Target, a DOD-type homing endonuclease domain-containing protein: MNKAYVLGALHDGVFRRKTCRIVQKEYEYIKLLQDGIQSLGQKAWIYQEGSSRNLFVVEFSRSFLSGFEVSTQQEKTDYIRGYFDADGGISRNPDVRYYLYFAQKDLADLKQVRKYLMELSMKCGVIHNPSRSTDPNYWRFYVKAESYEHFAQVVGSWHPVKRQFLRMKI

Starting design, a 79-residue minibinder: MVELLKATENKSLYKYTSKKGKVYYGKVEISEPDVVNVYLLDAETGGKPKFKSKKDRIDAYFAFYEAYDAWQNIKNKNF

Predicted starting complex, target first:
């Protein structure tokens, strides 16, 4: 666990005035984040939210990432892994074709993760909006099939659910 | 099977025929370099198509996405 990974995982996170928060359905993943952030010397706390209290949140100080920028190849790899684990898509339905994607509202942010993947020699498709009539700010790109094994080996996943699907489909 | 029907500088139109013979159309519009909008179109109404399953929708979408990608490779090689 490192700052680059946590920064990647924050892309659908909520920024408050002094804190950051990451919201997930899987408690095991939120616990992994808490443990990792605390191992780096930053206090982090977990709580529940949602109408049925079925969402888990980890929250920590914005100062944890203050002045941090992704620069090395390893940091880019860790950033992509965090991004994938928090917001990445992988087919979980065996009746549909295998796919692996990144999606975000912020187009510039999505372009950056796509650029990092290409620097790691991953083949990526064009950025597209599959739902423009219903959501004009939903951007997505796929990792191309020829790069699925390379993605699994180099980037992989620490997410307890996604890592299983990533390895089973390759 | 996917066919390119028409292309301009910023738009391309495709026809997809599924293995079961159902026909769909797809339009791709370039928003900026490496960024596009993809529209699935019903063959009869020109509006949003209805799919019997998630699999059918995903197969159609990927057919158009991959056809656009192949067309870009051909166009770039020729110029």

The site centres on the target strand running from Ile127 to Asn129. Binder residues 34 to 38 pair with it through backbone hydrogen bonds, while the binder's helix covers a neighbouring surface that includes target Val96, Arg97, Val126 and Tyr142. Residues numbered above 79 are the target's, and all others named here are the binder's.

All structures and binding outcomes here come from computation, and none has been measured. Each variant is built on and compared with the reference, the best design so far.

What happens with Val36Gln and Tyr68Val? Val36 sits on the pairing strand against target Val126 and His128, and helix residue Tyr68 also touches Val126.

Result: The variant is predicted to bind worse. Gln36 keeps its backbone bonds but leaves His128, Val68 makes no lasting contact, and the backbone bond from Val38 to Asn129 disappears. Poorer nonpolar cover around Val126 may be responsible, through either mutation.

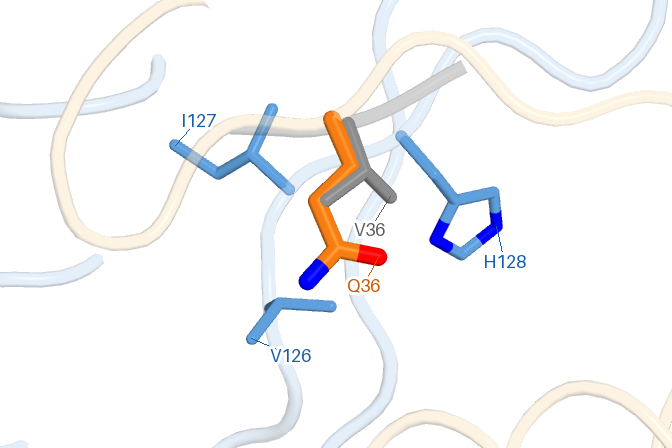
Val36Gln beside target Val126, Ile127 and His128, with the old side chain gray, the new one orange and target residues blue. Throughout, dashed lines are the polar contacts of just the one model drawn; the text follows the consensus of the predictions, so the two can differ.

How does Val36Ser fare with Lys48His? Val36 rests on Val126 and His128, while loop residue Lys48 only grazes target Ser133 and Thr134.

Result: Predicted binding is worse, and the binder cannot be placed reliably. Small, polar serine probably supports the strand and its packing less well than valine, although His48 may contribute.

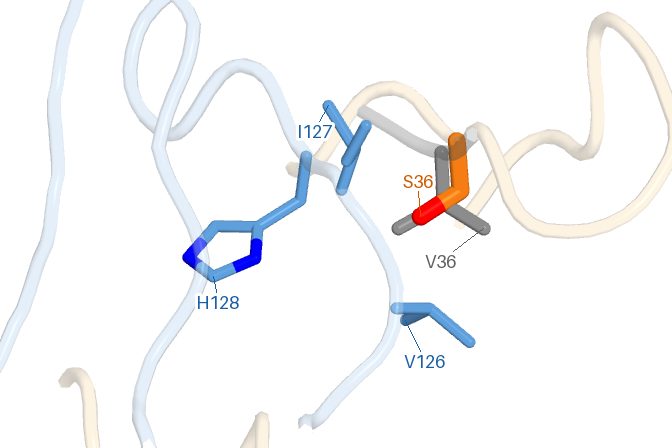
Val36Ser beside target Val126, Ile127 and His128.

What does the charge reversal Lys55Glu do? This helix lysine lies against target Asp95.

Result: Predicted binding is about the same, so the reference stays. Glu55 touches Val96 instead, suggesting that a positive charge near Asp95 matters little.

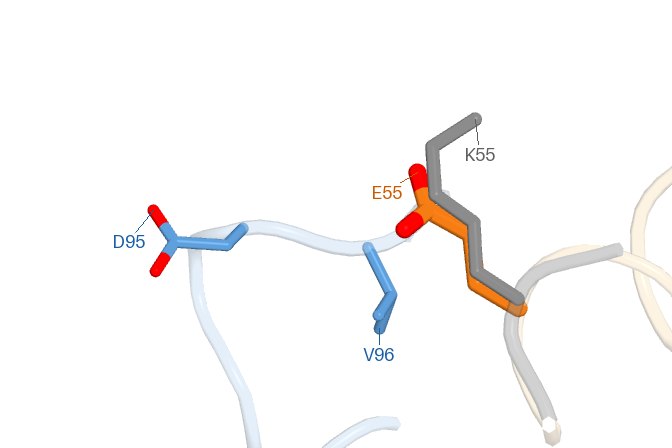
Lys55Glu with target Asp95 and Val96.

What follows from Asp34Ala? Asp34, in the loop before the pairing strand, makes a backbone hydrogen bond with target Ile127.

Result: This variant is predicted to bind worse, with no dependable placement. Alanine has the same backbone bonding groups, so that contact alone does not explain the loss.

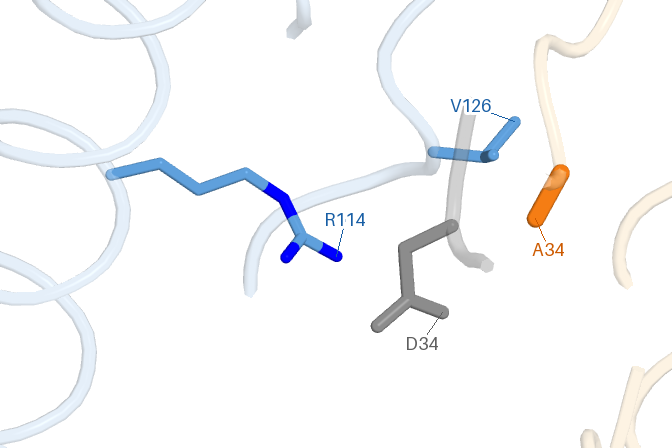
Asp34Ala laid onto the reference pose, with target Arg114 and Val126.

And what of Asp34Gly, which removes the side chain from the same partner of Ile127?

Result: Predicted binding is essentially unchanged, and Asp34 is retained. Gly34 preserves the backbone bond. Aspartate and glycine both adopt turn shapes that alanine favors less, so loop geometry may matter more here than charge.

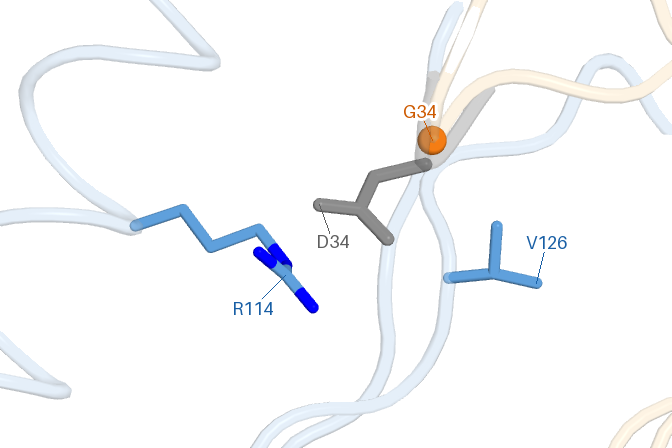
Asp34Gly with target Arg114 and Val126.

How do Glu32Asn and Tyr61Ser act together? Strand residue Glu32 forms a salt bridge with target Lys111. Tyr61, on the helix, hydrogen-bonds to His128 and lies against it, Pro130 and Tyr142.

Result: The pair is predicted to bind far worse, and its position on the target is uncertain. Losing the charge, the aromatic ring or both could account for this.

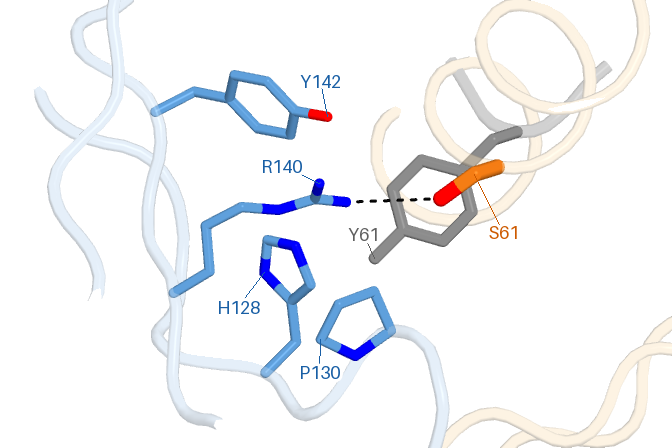
Tyr61Ser among target His128, Pro130, Arg140 and Tyr142.

What difference does Val35Leu make? From the pairing strand, Val35 nestles against target Leu107, Ile127 and Trp139.

Result: The variant is predicted to bind worse and has no well-defined pose. Leucine is also nonpolar, so shape is the likely issue: shorter, beta-branched valine suits a strand and may fit this patch more closely.

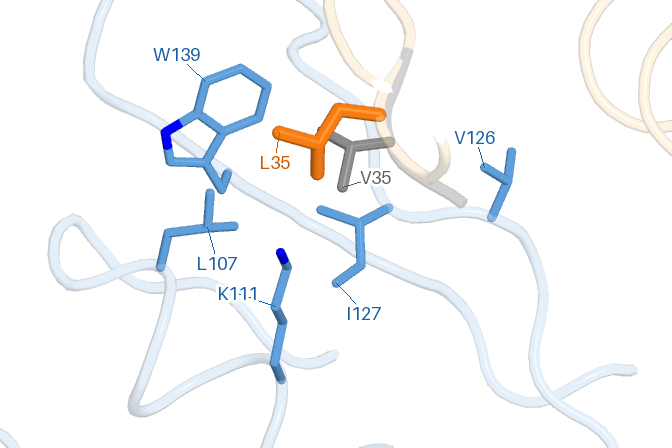
Val35Leu with target Leu107, Lys111, Val126, Ile127 and Trp139.

What about Val36Leu with Lys55Val? Val36 contacts target Val126 and His128, and Lys55 contacts Asp95.

Result: Binding is predicted to be worse, with no trustworthy pose. Position 55 tolerates glutamate, which casts suspicion on Leu36, but valine is a poor helix former and could also be at fault.

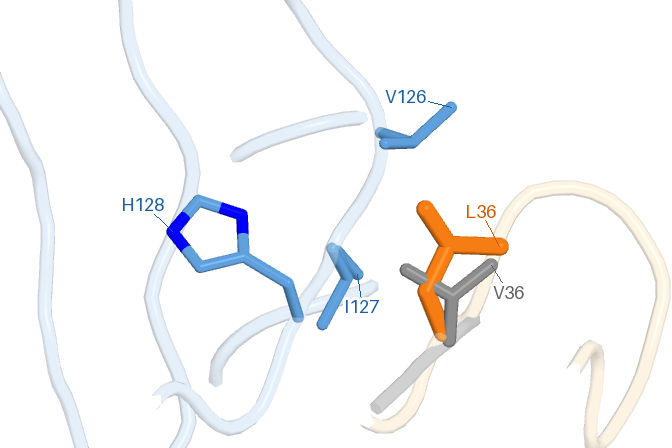
Val36Leu beside target Val126, Ile127 and His128.

What comes of Lys54Phe and Asp59Asn? Both positions are on the helix, and neither original residue touches the target consistently.

Result: The variant is predicted to bind far worse, and no reliable complex emerges. The reference's contacts do not explain this, though removing a negative charge near target Arg97 or adding a bulky ring might.

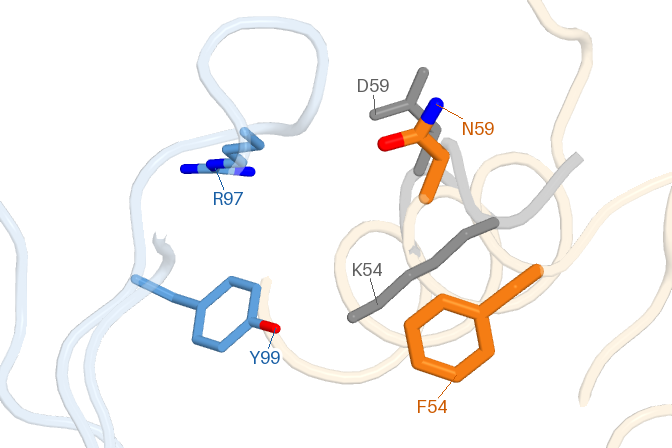
Lys54Phe and Asp59Asn with target Arg97 and Tyr99.

How does Lys27Leu compare? Lys27 lies on the strand preceding the pairing strand and has no lasting target contact.

Result: It is predicted to bind better and becomes the reference. Leu27 also stays clear of the target, while binder Tyr61 trades its His128 contacts for a hydrogen bond to the Pro130 backbone. The benefit is presumably indirect, perhaps through firmer packing within the binder.

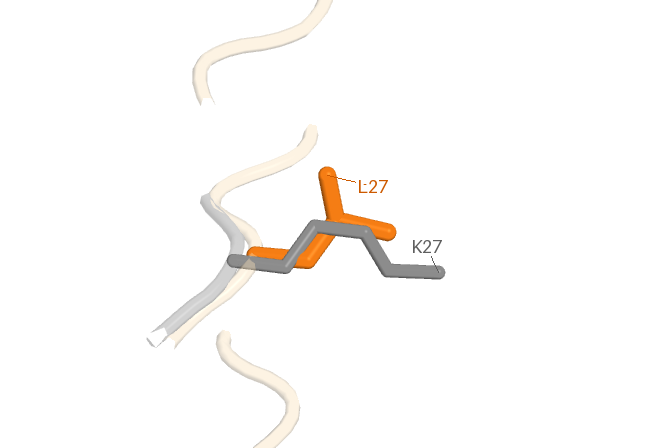
Lys27Leu, with no target residue close enough to draw.

What happens on adding Phe62Tyr and Asp69Ser? On the helix, Phe62 lies against target Arg97, Tyr99 and Tyr142, and Asp69 forms a salt bridge with Lys144.

Result: Predicted binding stays about level, and neither mutation is kept. Tyr62 hydrogen-bonds to Tyr142 and exchanges Tyr99 for Tyr98 and His128. The Lys144 bridge goes, as do the backbone bonds from Val36 and Val38 to Asn129, so gains and losses may cancel.

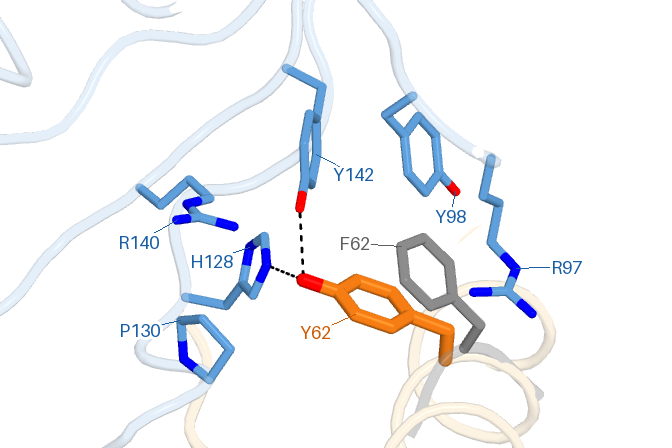
Phe62Tyr, with the old binder laid onto the new pose, among target Arg97, Tyr98, His128 and Tyr142.

What do the helix mutations Ile58Val and Tyr65Gln bring? Ile58 touches target Val96, Arg97 and Tyr99. Tyr65 hydrogen-bonds to His128 and rests against it and Tyr142.

Result: The pair is predicted to bind better, and both join Leu27 in the reference. Val58 keeps the same partners, Gln65 only brushes the target, and binder Lys54 gains a hydrogen bond to Tyr99. Smaller side chains may let the helix settle more comfortably, but their separate effects are unknown.

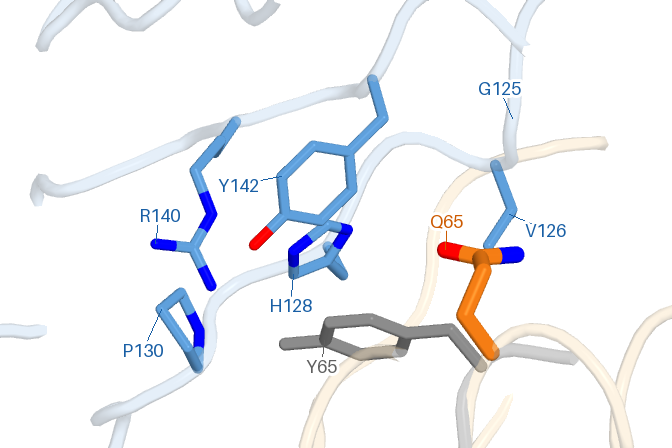
Tyr65Gln near target Gly125, Val126, His128 and Tyr142.

What is the effect of Ser12Ala? Ser12, on the binder's second strand, makes no regular contact with the target.

Result: This variant is predicted to bind better and is carried forward. Ala12 makes no lasting contact either, but Asp59 gains a salt bridge with Arg97, and Phe64 meets Val126 and His128. An Asp34 bridge to Arg114 is lost, along with the hydrogen bonds from Lys54 to Tyr99 and Tyr61 to Pro130. A subtle adjustment of the binder's fold could be the cause.

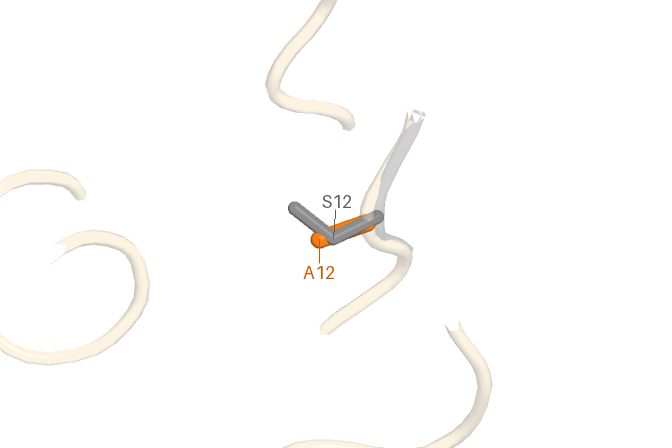
Ser12Ala, with no target residue near enough to show.

How do Val35Tyr and Phe64Ile fare? Val35 sits against target Leu107, Ile127 and Trp139, and helix residue Phe64 covers Val126 and His128.

Result: Predicted binding is far worse, leaving the pose unresolved. Tyrosine may crowd the patch, in keeping with Val35Leu, though losing the Phe64 ring could also cost packing.

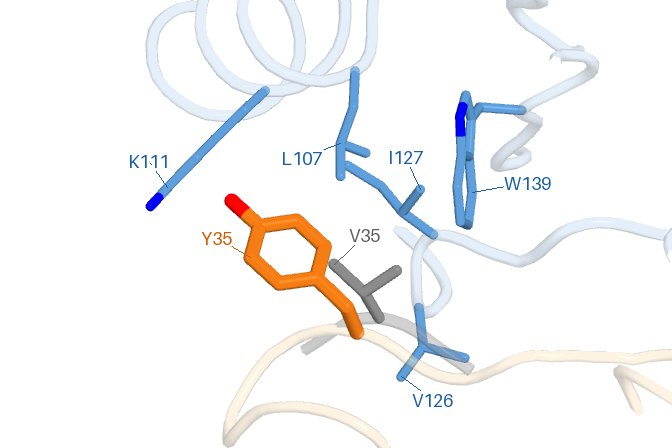
Val35Tyr with target Leu107, Lys111, Val126, Ile127 and Trp139.

What follows when Glu32Tyr accompanies Val36Asp? Glu32 pairs with target Lys111, and Val36 leans on Val126 and His128.

Result: The variant is predicted to bind far worse and cannot be positioned with confidence. It removes a salt-bridge partner and puts a charge beside nonpolar Val126, either of which could be costly.

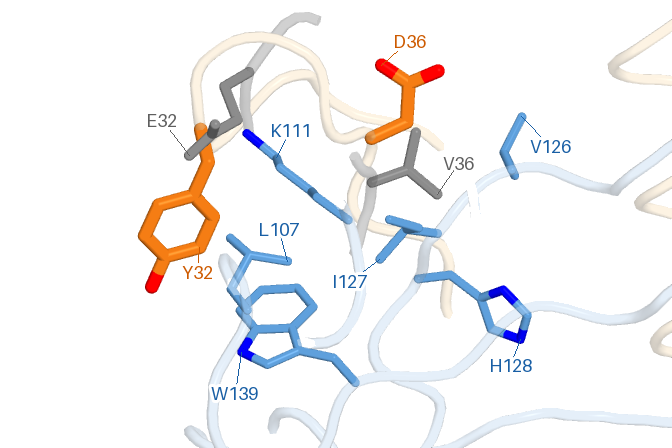
Val36Asp and Glu32Tyr with target Leu107, Lys111, Val126, Ile127, His128 and Trp139.

What do Phe62Leu and Gln65Lys do? Phe62 contacts target Arg97 and Tyr142, while Gln65 now touches Gly125 and hydrogen-bonds to the Val126 backbone.

Result: This pair is predicted to bind far worse, with no convincing pose. Leucine lacks a flat ring to lay against arginine and tyrosine, and lysine may be repelled by this positively charged surface. Either could explain the drop.

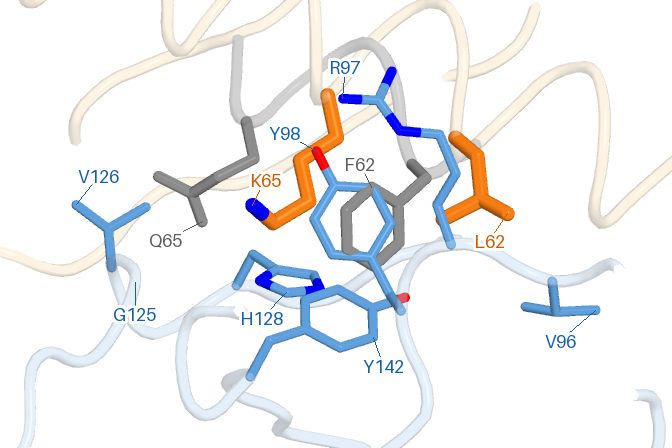
Phe62Leu and Gln65Lys near target Arg97, Gly125, Val126, His128 and Tyr142.

The best design carries Ser12Ala, Lys27Leu, Ile58Val and Tyr65Gln. It has a confidently modelled interface and is predicted to bind far better than the start.

Final design: MVELLKATENKALYKYTSKKGKVYYGLVEISEPDVVNVYLLDAETGGKPKFKSKKDRVDAYFAFQEAYDAWQNIKNKNF

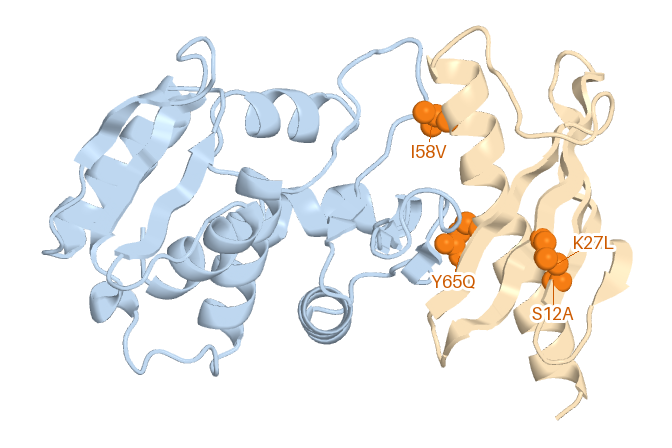
The final complex, with the target pale blue, the binder pale orange and the mutated side chains as orange spheres.

The predictions favor a binder whose backbone pairs with target Ile127 and Asn129, with compact valines at 35 and 36 and aspartate or glycine at 34. The evidence for Val35 is the more direct, since Val36 changes only alongside other mutations. On the helix, they favor a small nonpolar residue at 58 together with neutral, polar glutamine at 65, and aromatic rings at 62 and 64. Acidic residues at 32, 59 and 69 meet target Lys111, Arg97 and Lys144, although the last bridge may be dispensable. Away from the interface, Ala12 and Leu27 each improve predicted binding.

The predictions argue against alanine at 34, larger side chains at 35, and polar, charged or longer ones at 36. Paired mutations also suggest caution about removing the acids at 32 and 59 or the rings at 61, 62 and 64, and about placing phenylalanine at 54 or lysine at 65.